# Shaping an antibody against an ArnR1-like winged helix protein

A phenylalanine sits on a helix among glutamates, offering a hydrophobic ring in acidic surroundings. It marks our site on the target, an ArnR1-like winged helix-turn-helix domain-containing protein. The binder is an antibody Fv.

Target sequence: MSRSNRGKYQSIEKILYLANQDKMLNVSVRESEGTDLNNRVNLLLDSNCLEFVKNNGEDKFYKTTKKGKVKLLKMQIKVRKEMGKPTDIHEFELEELLES

Starting design: VH: EVQLLESGGGLVRPGGSLRLSCAASEFTFRGSYMVWVRQAPGKGLEWVSAIRGKGKRTYYADSVKSRFTISRDNSKNTLYLQMNSLRAEDTAVYYCARMRYRNGRFSLLWGRGTLVTVSS VL: QSVLTQPPSVSAAPGQKVAVSCSGSSSKIGRYNLSWYQQLPGTAPKLLIYDSNKRPSGIPDRFSGSKSGTSATLGITGLQTGDEADYYCGTFYFSNGKWVFGGGTRLTVL

Folding the sequences together gives this model.
Amino acid sequence: MSRSNRGKYQSIEKILYLANQDKMLNVSVRESEGTDLNNRVNLLLDSNCLEFVKNNGEDKFYKTTKKGKVKLLKMQIKVRKEMGKPTDIHEFELEELLES
Amino acid sequence: EVQLLESGGGLVRPGGSLRLSCAASEFTFRGSYMVWVRQAPGKGLEWVSAIRGKGKRTYYADSVKSRFTISRDNSKNTLYLQMNSLRAEDTAVYYCARMRYRNGRFSLLWGRGTLVTVSS
Amino acid sequence: QSVLTQPPSVSAAPGQKVAVSCSGSSSKIGRYNLSWYQQLPGTAPKLLIYDSNKRPSGIPDRFSGSKSGTSATLGITGLQTGDEADYYCGTFYFSNGKWVFGGGTRLTVL
């Protein structure tokens, strides 16, 4: 298990990205209230961009919803356009999600 | 075993019209990116047209643009290709194909094909 | 005008190995993975390799794929007479929604 799932990756984009991986986002059950990570996870749960999957006693696991995937792709496209990087794959995936 | 079955091929005169159908089964047709590819006798594969899952976006090869129209009826799990102003060079086996796409990975799964012959 | 270039033919004896190449421009093959299709005589194309190097279920491991730079390779070992077919590489251009194929390679097993 990587430390990348605990608090180092606190941006909304990074949380959605990690939760969209096969292993999902995992957050320690000991994560304190009021931390940036805890607050952002709760925000994303409340907006239906994340969903809770399971708790194994040490970690809570979350995955990115369809709504969250749309949000993630829009953020990635914006950042990549600002950096002058190609967005064609991200734009294709976004349109496929919005069509389905 | 057969997920895509093309029909509607046949012999037609130059300038004529023909409509191809592709019946889909054993997968979720609605939402699938669908493709027509043709193969002239003794030649390679040539992409013809594609349509997104709801049918709102369509794509055409330059060689068929304005003459061919791709469409779909998601309630009947059927893909169509309307071919107008047919020419001898449109003679080919026409394949219906489903694009499988997951996490940046993509491929085509092919039907059996239907022969279109454009001849005087 | 094919963006993907394949040799028109390759041959090898039963039990031997062969490689089929597929090359394109650095801006296109370098950014995209590709898939390989086997077309046996008189039949429709069949998916053989996807994502440049992955085998779908039912394809034996003597078929392999790789990509390096602007070139991709389909490898076939332990050649059998039933492998005589045309082999096509193909890729998808996300920006304009089109598929592109190589010209095809005819494999003869001598």
């Amino acid at each position: 298990m990587s430390r990348s799932n605990r608090g180092k990756y606190q941006s909304i984009e990074k949380i959605l990205y990690l939760a969209n991986q096969d292993k999902m986002l995992n957050v320690s059950v000991r994560e304190s209230e009021g931390t940036d990570l805890n607050n952002r996870v709760n925000l994303l749960l409340d907006s239906n961009c994340l969903e809770f999957v399971k708790n194994n006693g040490e970690d809570k696991f979350y995955k990115t919803t369809k709504k969250g995937k749309v949000k993630l792709l829009k953020m990635q496209i914006k950042v990549r356009k600002e950096m002058g990087k190609p967005t064609d794959i991200h734009e294709f995936e976004l349109e496929e999600l919005l069509e389905s | 075993e057969v997920q895509l079955l093309e029909s509607g091929g046949g012999l037609v005169r130059p300038g004529g019209s023909l409509r191809l159908s592709c019946a889909a089964s054993e997968f979720t047709f609605r939402g699938s990116y669908m493709v027509w590819v043709r193969q002239a006798p003794g030649k390679g594969l040539e992409w013809v047209s594609a349509i997104r899952g709801k049918g709102k976006r369509t794509y055409y090869a330059d060689s068929v643009k304005s003459r061919f129209t791709i469409s779909r009826d998601n309630s009947k799990n059927t893909l169509y290709l309307q071919m107008n102003s047919l020419r001898a060079e449109d003679t080919a086996v026409y394949y219906c194909a489903r694009m499988r796409y997951r996490n940046g990975r993509f491929s085509l799964l092919w039907g059996r094909g239907t022969l279109v012959t454009v001849s005087s | 005008q094919s963006v993907l270039t394949q040799p028109p033919s390759v041959s090898a004896a039963p039990g031997q190995k062969v490689a089929v190449s597929c090359s394109g421009s650095s801006s296109k093959i370098g950014r995209y993975n590709l898939s390989w299709y086997q077309q046996l005589p008189g039949t429709a194309p069949k998916l053989l390799i996807y994502d440049s190097n992955k085998r779908p279920s039912g394809i034996p491991d003597r078929f392999s794929g790789s990509k390096s730079g602007t070139s991709a390779t389909l490898g076939i070992t332990g050649l059998q007479t039933g492998d005589e077919a045309d082999y096509y590489c193909g890729t998808f251009y996300f920006s304009n929604g089109k598929w592109v194929f190589g010209g095809g390679t005819r494999l003869t097993v001598l």

Every structure and every verdict on binding here comes from prediction, with nothing measured. H: and L: mark the binder's heavy and light chains, and target residues carry no prefix. Numbering is sequential along each chain. Each mutant is made from, and compared with, the best design so far, called the incumbent.

At the start, H:Tyr33, H:Arg52, H:Tyr101, L:Phe92 and L:Phe94 surround that target phenylalanine, Phe92. Binder arginines form salt bridges with Asp88, Glu95 and Glu96.

## H:K54R/H:R57N/L:F94N

Q: What happens when two basic CDR-H2 residues and a CDR-L3 ring are swapped?

A: Predicted affinity is lower. In the incumbent, H:Lys54 hydrogen-bonds to Glu99, H:Arg57 pairs with Glu95, and L:Phe94 rests against Asp88, Ile89 and Phe92. The mutant cannot be placed reliably, so blaming the lost charge and ring is only an inference.

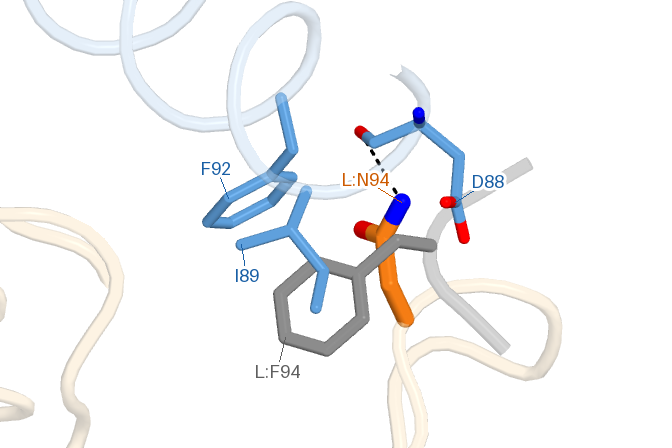
L:F94N beside Asp88, Ile89 and Phe92, with the old side chain gray, the new one orange and target residues blue. The close-ups each come from a single predicted structure, whose polar contacts are dashed; the text goes by what most predictions agree on, which may be fewer bonds.

## L:F94W/L:S95Q

Q: How do larger side chains fare in CDR-L3?

A: The modelled interface deteriorates. Tryptophan replaces a ring already packed against the target, and glutamine replaces a serine that only grazes Asp88. Crowding is possible, but there is no trustworthy pose to check.

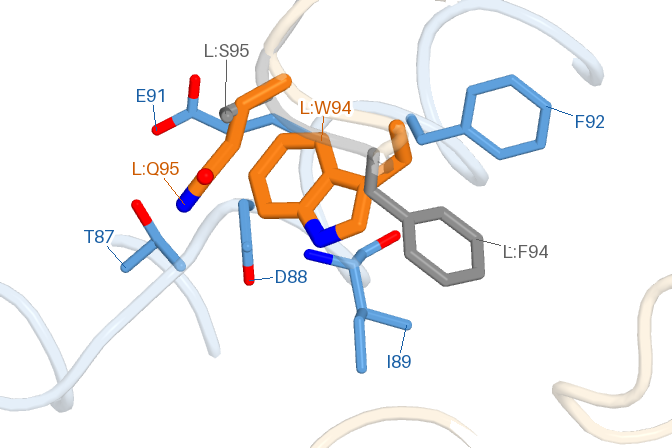
L:F94W/L:S95Q laid onto the earlier design's pose, near Asp88, Ile89 and Phe92.

## H:G53D/H:K54T

Q: What do aspartate and threonine do in CDR-H2?

A: They lower predicted affinity, and the starting design stays. Both original residues hydrogen-bond to Glu99 through their backbones. A more negative loop might be repelled by this acidic stretch, although the mutant's placement is uncertain.

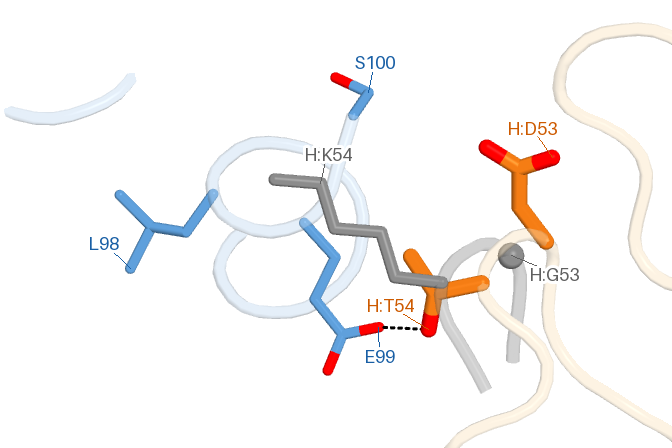
H:G53D/H:K54T beside Leu98, Glu99 and Ser100.

## H:Y101F/H:G104Q

Q: What follows when CDR-H3 drops a hydroxyl and a glycine becomes glutamine?

A: The modelled interface improves greatly, and both swaps carry forward. Where glycine scarcely reached Glu93, H:Gln104 lies against Ile89 and His90 and hydrogen-bonds to His90 and Glu93. H:Phe101 gives up tyrosine's hydrogen bond to Glu93, but keeps its packing and adds Ile89.

Elsewhere, H:Arg100 gains a salt bridge to Asp22, H:Arg102 meets Asn20, and the H:Gly53 backbone bonds to Glu96. H:Lys54 loses its backbone bond to Glu99, and L:Phe94 leaves Asp88. Glutamine's new bonds plausibly help, but neither swap is tested alone.

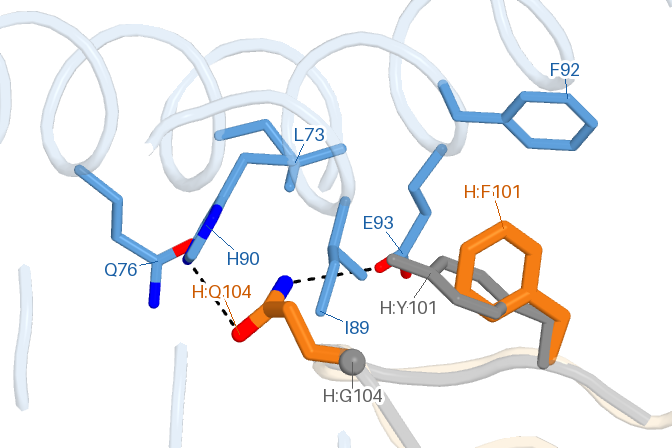
H:Y101F/H:G104Q near Ile89, His90, Phe92 and Glu93, with the old binder laid onto the new pose.

## H:R102M/H:N103D

Q: How does the middle of CDR-H3 respond to methionine and aspartate?

A: Predicted affinity is much lower. H:Arg102 contacts Asn20 and pairs with Asp22, whereas methionine only brushes the target. H:Asn103 hydrogen-bonds to the backbones of Tyr17 and Asn20 and to the Asn20 side chain. Aspartate trades these for a bond to Gln21, keeping the backbone bond to Glu93. Unlike asparagine, its side chain cannot donate to backbone carbonyls, which may contribute.

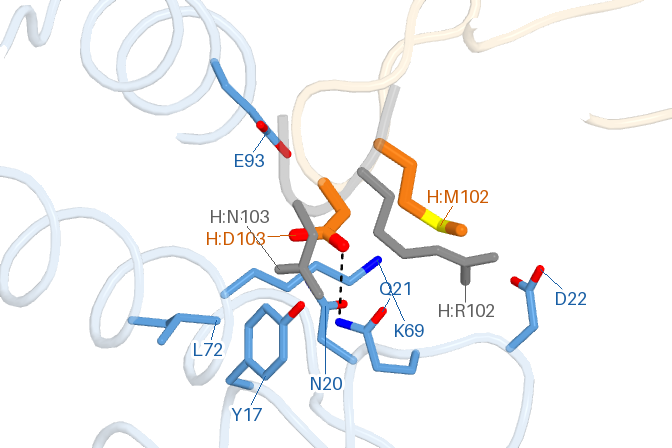
H:R102M/H:N103D among Tyr17, Asn20, Gln21, Asp22 and Glu93.

## H:Y33N/H:R52K/L:Y32R

Q: What if two tyrosines become more polar residues and an arginine becomes lysine?

A: The modelled interface deteriorates sharply, despite new polar contacts. H:Asn33 bonds to Glu96, H:Lys52 adds a salt bridge to Glu99, and L:Arg32 pairs with Asp88. However, the tyrosines' packing against Phe92 and Ile89 disappears, as does the bridge from H:Arg100 to Asp22. Surface charge pairs, which compete with water, may not repay those losses.

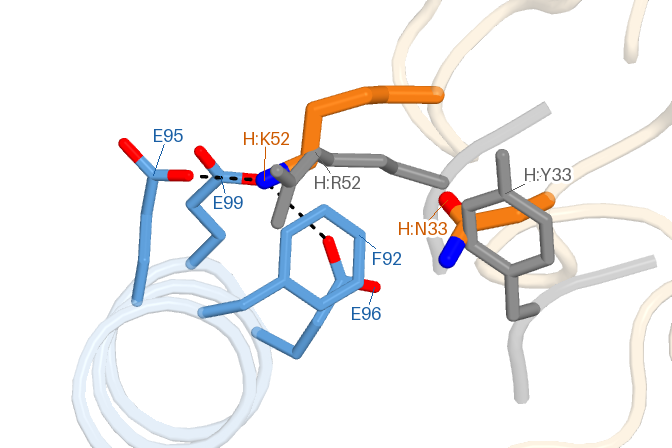
H:Y33N/H:R52K facing Phe92, Glu95, Glu96 and Glu99.

## H:Y33E/H:R102Y

Q: What comes of adding an acid to CDR-H1 and a ring to CDR-H3?

A: The result is far lower predicted affinity. H:Glu33 hardly reaches Phe92 and Glu96, where tyrosine packed, and H:Tyr102 loses arginine's hold on Asn20 and Asp22. H:Arg105 takes over from H:Arg100 at Asp22, but this and some new packing apparently cannot compensate. The shift toward negative charge probably also suits the site poorly.

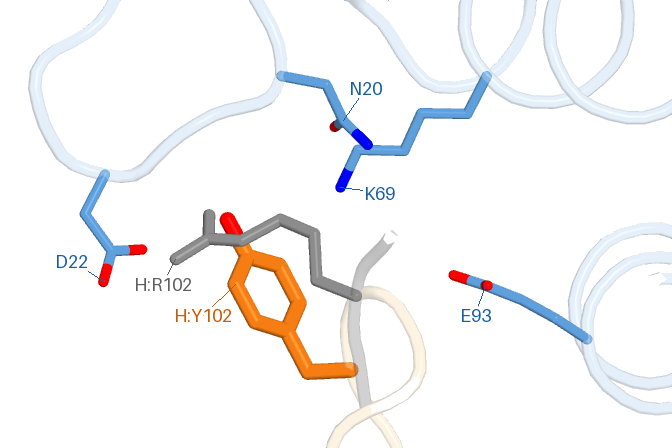
H:R102Y near Asn20, Asp22, Lys69 and Glu93.

## H:F101T/H:N103M

Q: How does CDR-H3 fare with threonine for a ring and methionine for an amide?

A: The modelled interface deteriorates badly. H:Thr101 touches Glu93 but abandons Ile89 and Phe92, which H:Phe106 now contacts. H:Met103 still lies against Tyr17 and Asn20, without asparagine's side-chain hydrogen bonds. Either loss could matter.

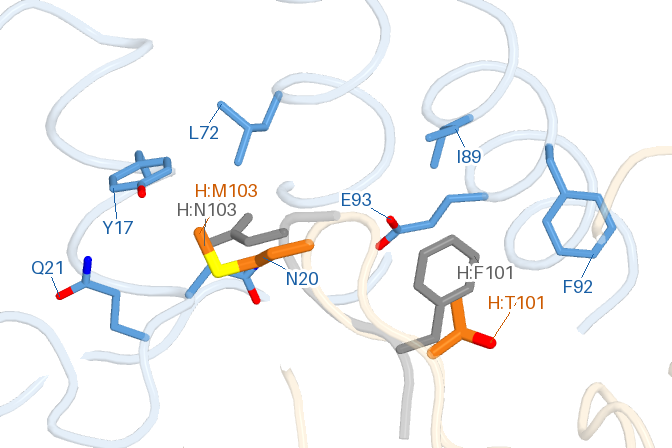
H:F101T/H:N103M with Tyr17, Asn20, Ile89, Phe92 and Glu93.

## H:F101L/H:Q104Y

Q: What do leucine and tyrosine bring to this loop?

A: Predicted affinity ends up much lower. H:Leu101 keeps Phe92 and Glu93 but loses Ile89. H:Tyr104 hydrogen-bonds to Gln76 and His90, yet both of glutamine's bonds to Glu93 vanish. The links from H:Arg100 to Asp22 and from H:Asn103 to the Tyr17 backbone also break, suggesting a wider disturbance of the loop.

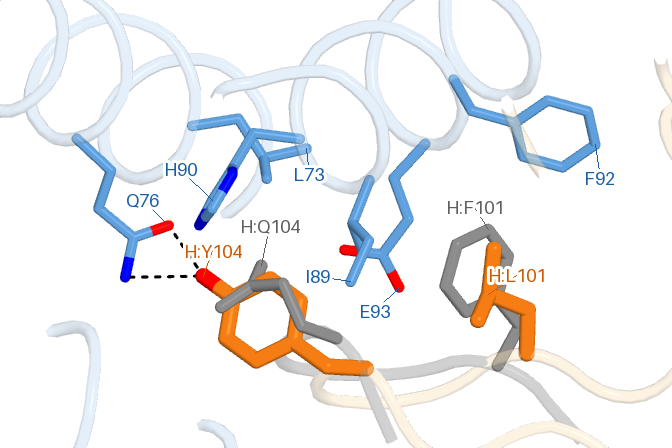
H:F101L/H:Q104Y beside Gln76, Ile89, His90, Phe92 and Glu93.

## L:Y32G/L:F92H

Q: What happens when two light-chain aromatics become glycine and histidine?

A: Predicted affinity is lower. L:His92 still meets the target's Phe92, but glycine replaces neither L:Tyr32's hydrogen bond to Asp88 nor its packing against Asp88 and Ile89. The missing tyrosine seems the likelier cause, though the swaps are not separated.

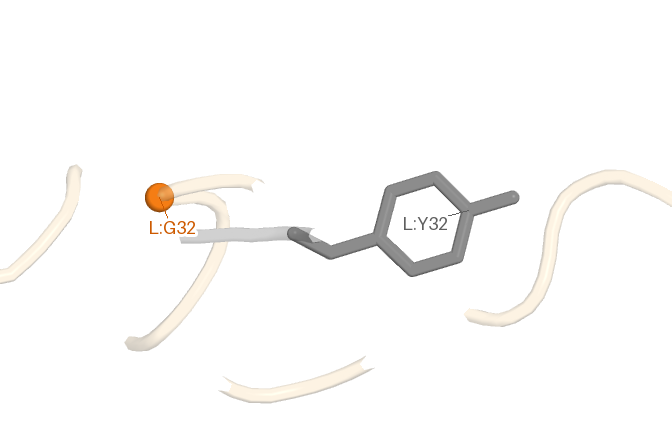
L:Y32G with the old binder laid onto the new pose and no target residue close enough to draw.

## H:Y33M/H:G53Y/H:F101L

Q: What does one swap in each heavy-chain CDR do?

A: The modelled interface improves, making this mutant the incumbent. H:Met33 keeps contact with Phe92 while releasing Glu96. H:Tyr53 reaches Ser100 but lacks glycine's backbone bond to Glu96, and H:Arg52 gains a hydrogen bond to the Phe92 backbone.

H:Leu101 again packs against Phe92 and Glu93 without Ile89. Since leucine is tolerated here, H:Q104Y becomes the stronger suspect in their earlier pairing.

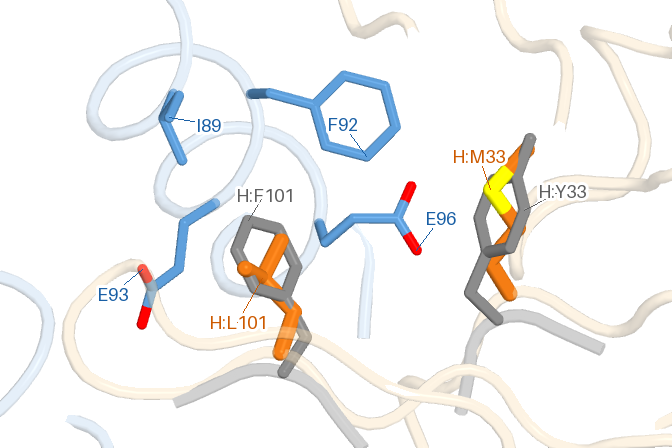
H:Y33M/H:F101L around Ile89, Phe92, Glu93 and Glu96.

## H:K54S/H:G55N

Q: How do small, neutral polar residues fare in CDR-H2?

A: Predicted affinity is higher, and both swaps are kept. Their own contacts do not explain it: lysine's hold on Glu99 is gone, and neither new residue steadily touches the target.

The effect may be indirect. H:Tyr53 shifts from Ser100 to Glu95, H:Arg30 picks up Ser100, and the H:Met33 backbone bonds to Glu96, while H:Arg52 stops packing against Glu95 and Glu96.

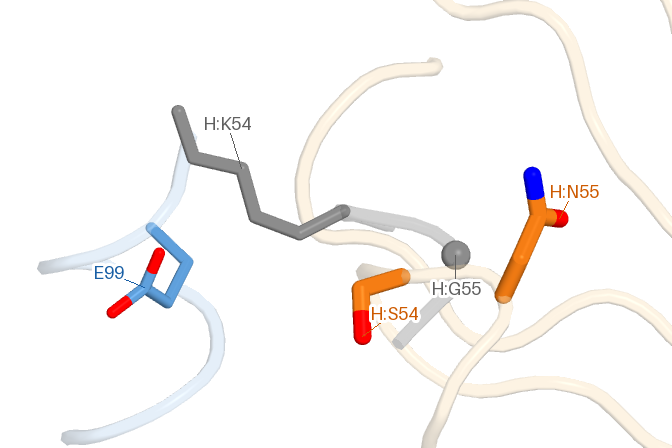
H:K54S/H:G55N near Glu99.

## H:R52W/H:R102Q

Q: What if two interface arginines become neutral residues?

A: A large deterioration of the modelled interface follows. H:Trp52 still touches Phe92 but loses the bond to its backbone and the salt bridge to Glu95. H:Gln102 bonds to the Asn20 backbone but cannot form arginine's bridge to Asp22. The three contacts just gained around CDR-H1 and CDR-H2 also disappear. New aromatic packing elsewhere appears to be a poor substitute.

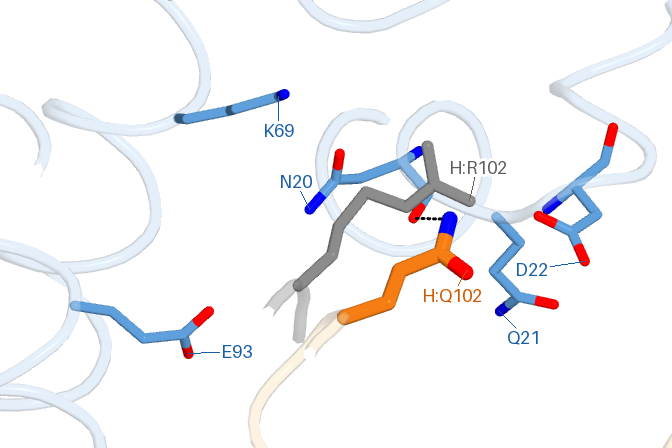
H:R102Q beside Asn20, Gln21 and Asp22.

## H:G31D/H:N103F/H:R105L

Q: What results from an acid in CDR-H1 and two hydrophobic residues in CDR-H3?

A: Predicted affinity is far lower. In the incumbent, H:Gly31 skims Glu96, Glu99 and Ser100, H:Asn103 bonds to Tyr17 and Asn20, and H:Arg105 bonds to Tyr17 and Gln21. Charge repulsion and lost hydrogen-bond donors are reasonable guesses, but the mutant's pose is too uncertain to confirm either.

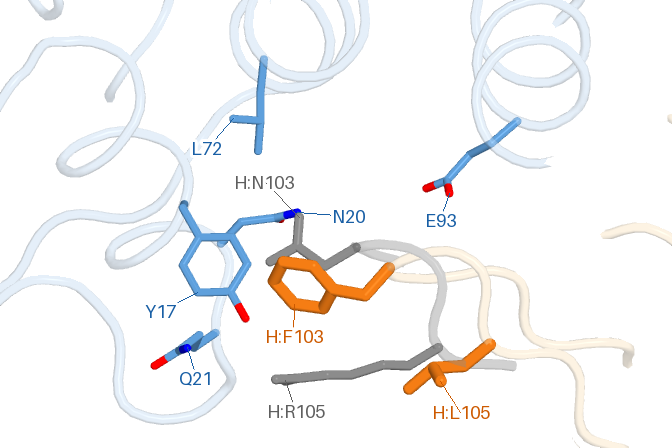
H:N103F/H:R105L near Tyr17, Asn20, Gln21 and Glu93.

## H:Q104H/L:Y50N

Q: How does histidine in CDR-H3 combine with a light-chain framework swap?

A: The modelled interface deteriorates markedly. H:His104 bonds to Gln76 and His90 but loses both bonds to Glu93, echoing tyrosine at this position. L:Tyr50 only brushes Asp22, and asparagine makes no lasting contact. H:Met33 also loses Phe92 and Glu96, and H:Arg52 loses its bond to the Phe92 backbone. The repeated pattern suggests that glutamine's grip on Glu93 matters, although a framework effect remains possible.

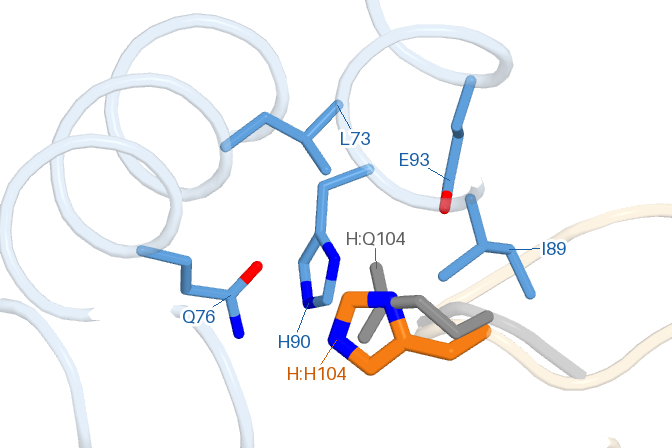
H:Q104H among Gln76, Ile89, His90 and Glu93.

## The final design

The best design carries H:Y33M/H:G53Y/H:K54S/H:G55N/H:Y101L/H:G104Q, with the light chain unchanged. Its predicted affinity is far higher than the starting design's, and its interface is modelled with confidence.

Final sequence: VH: EVQLLESGGGLVRPGGSLRLSCAASEFTFRGSMMVWVRQAPGKGLEWVSAIRYSNKRTYYADSVKSRFTISRDNSKNTLYLQMNSLRAEDTAVYYCARMRLRNQRFSLLWGRGTLVTVSS VL: QSVLTQPPSVSAAPGQKVAVSCSGSSSKIGRYNLSWYQQLPGTAPKLLIYDSNKRPSGIPDRFSGSKSGTSATLGITGLQTGDEADYYCGTFYFSNGKWVFGGGTRLTVL

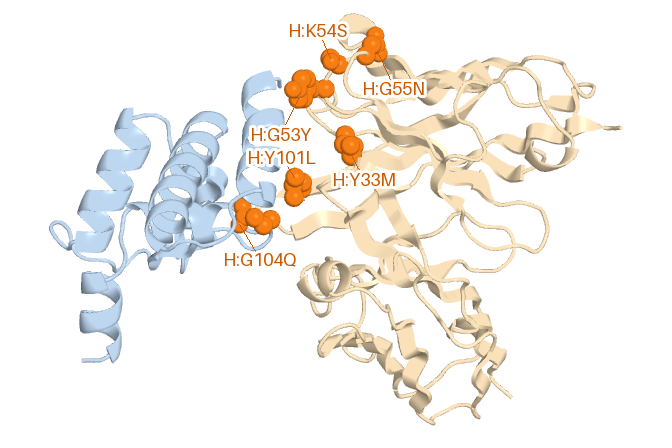
The whole final complex, with the target pale blue, the binder pale orange and side chains that differ from the start as orange spheres.

## What this target wants from a binder

Every mutant combines swaps, so preferences at single positions are inferences. Around the target's Phe92 and Ile89, the predictions favor hydrophobic cover: methionine or tyrosine at H:33, leucine or phenylalanine at H:101, and the rings of L:Tyr32, L:Phe92 and L:Phe94.

In CDR-H3 they favor two amides, with H:Asn103 bonding to Tyr17 and Asn20, and H:Gln104 to His90 and Glu93. They also favor arginines facing the acids, notably H:Arg52 at Glu95 and H:Arg102 at Asp22, alongside the bridges from H:Arg57, H:Arg100 and L:Arg31. Not every positive charge is needed, since the best design does without H:Lys54.

The predictions disfavor adding acids near this acidic site, replacing the hydrophobic cover with small or polar residues, removing the bridging arginines, and exchanging either CDR-H3 amide for a bulkier side chain.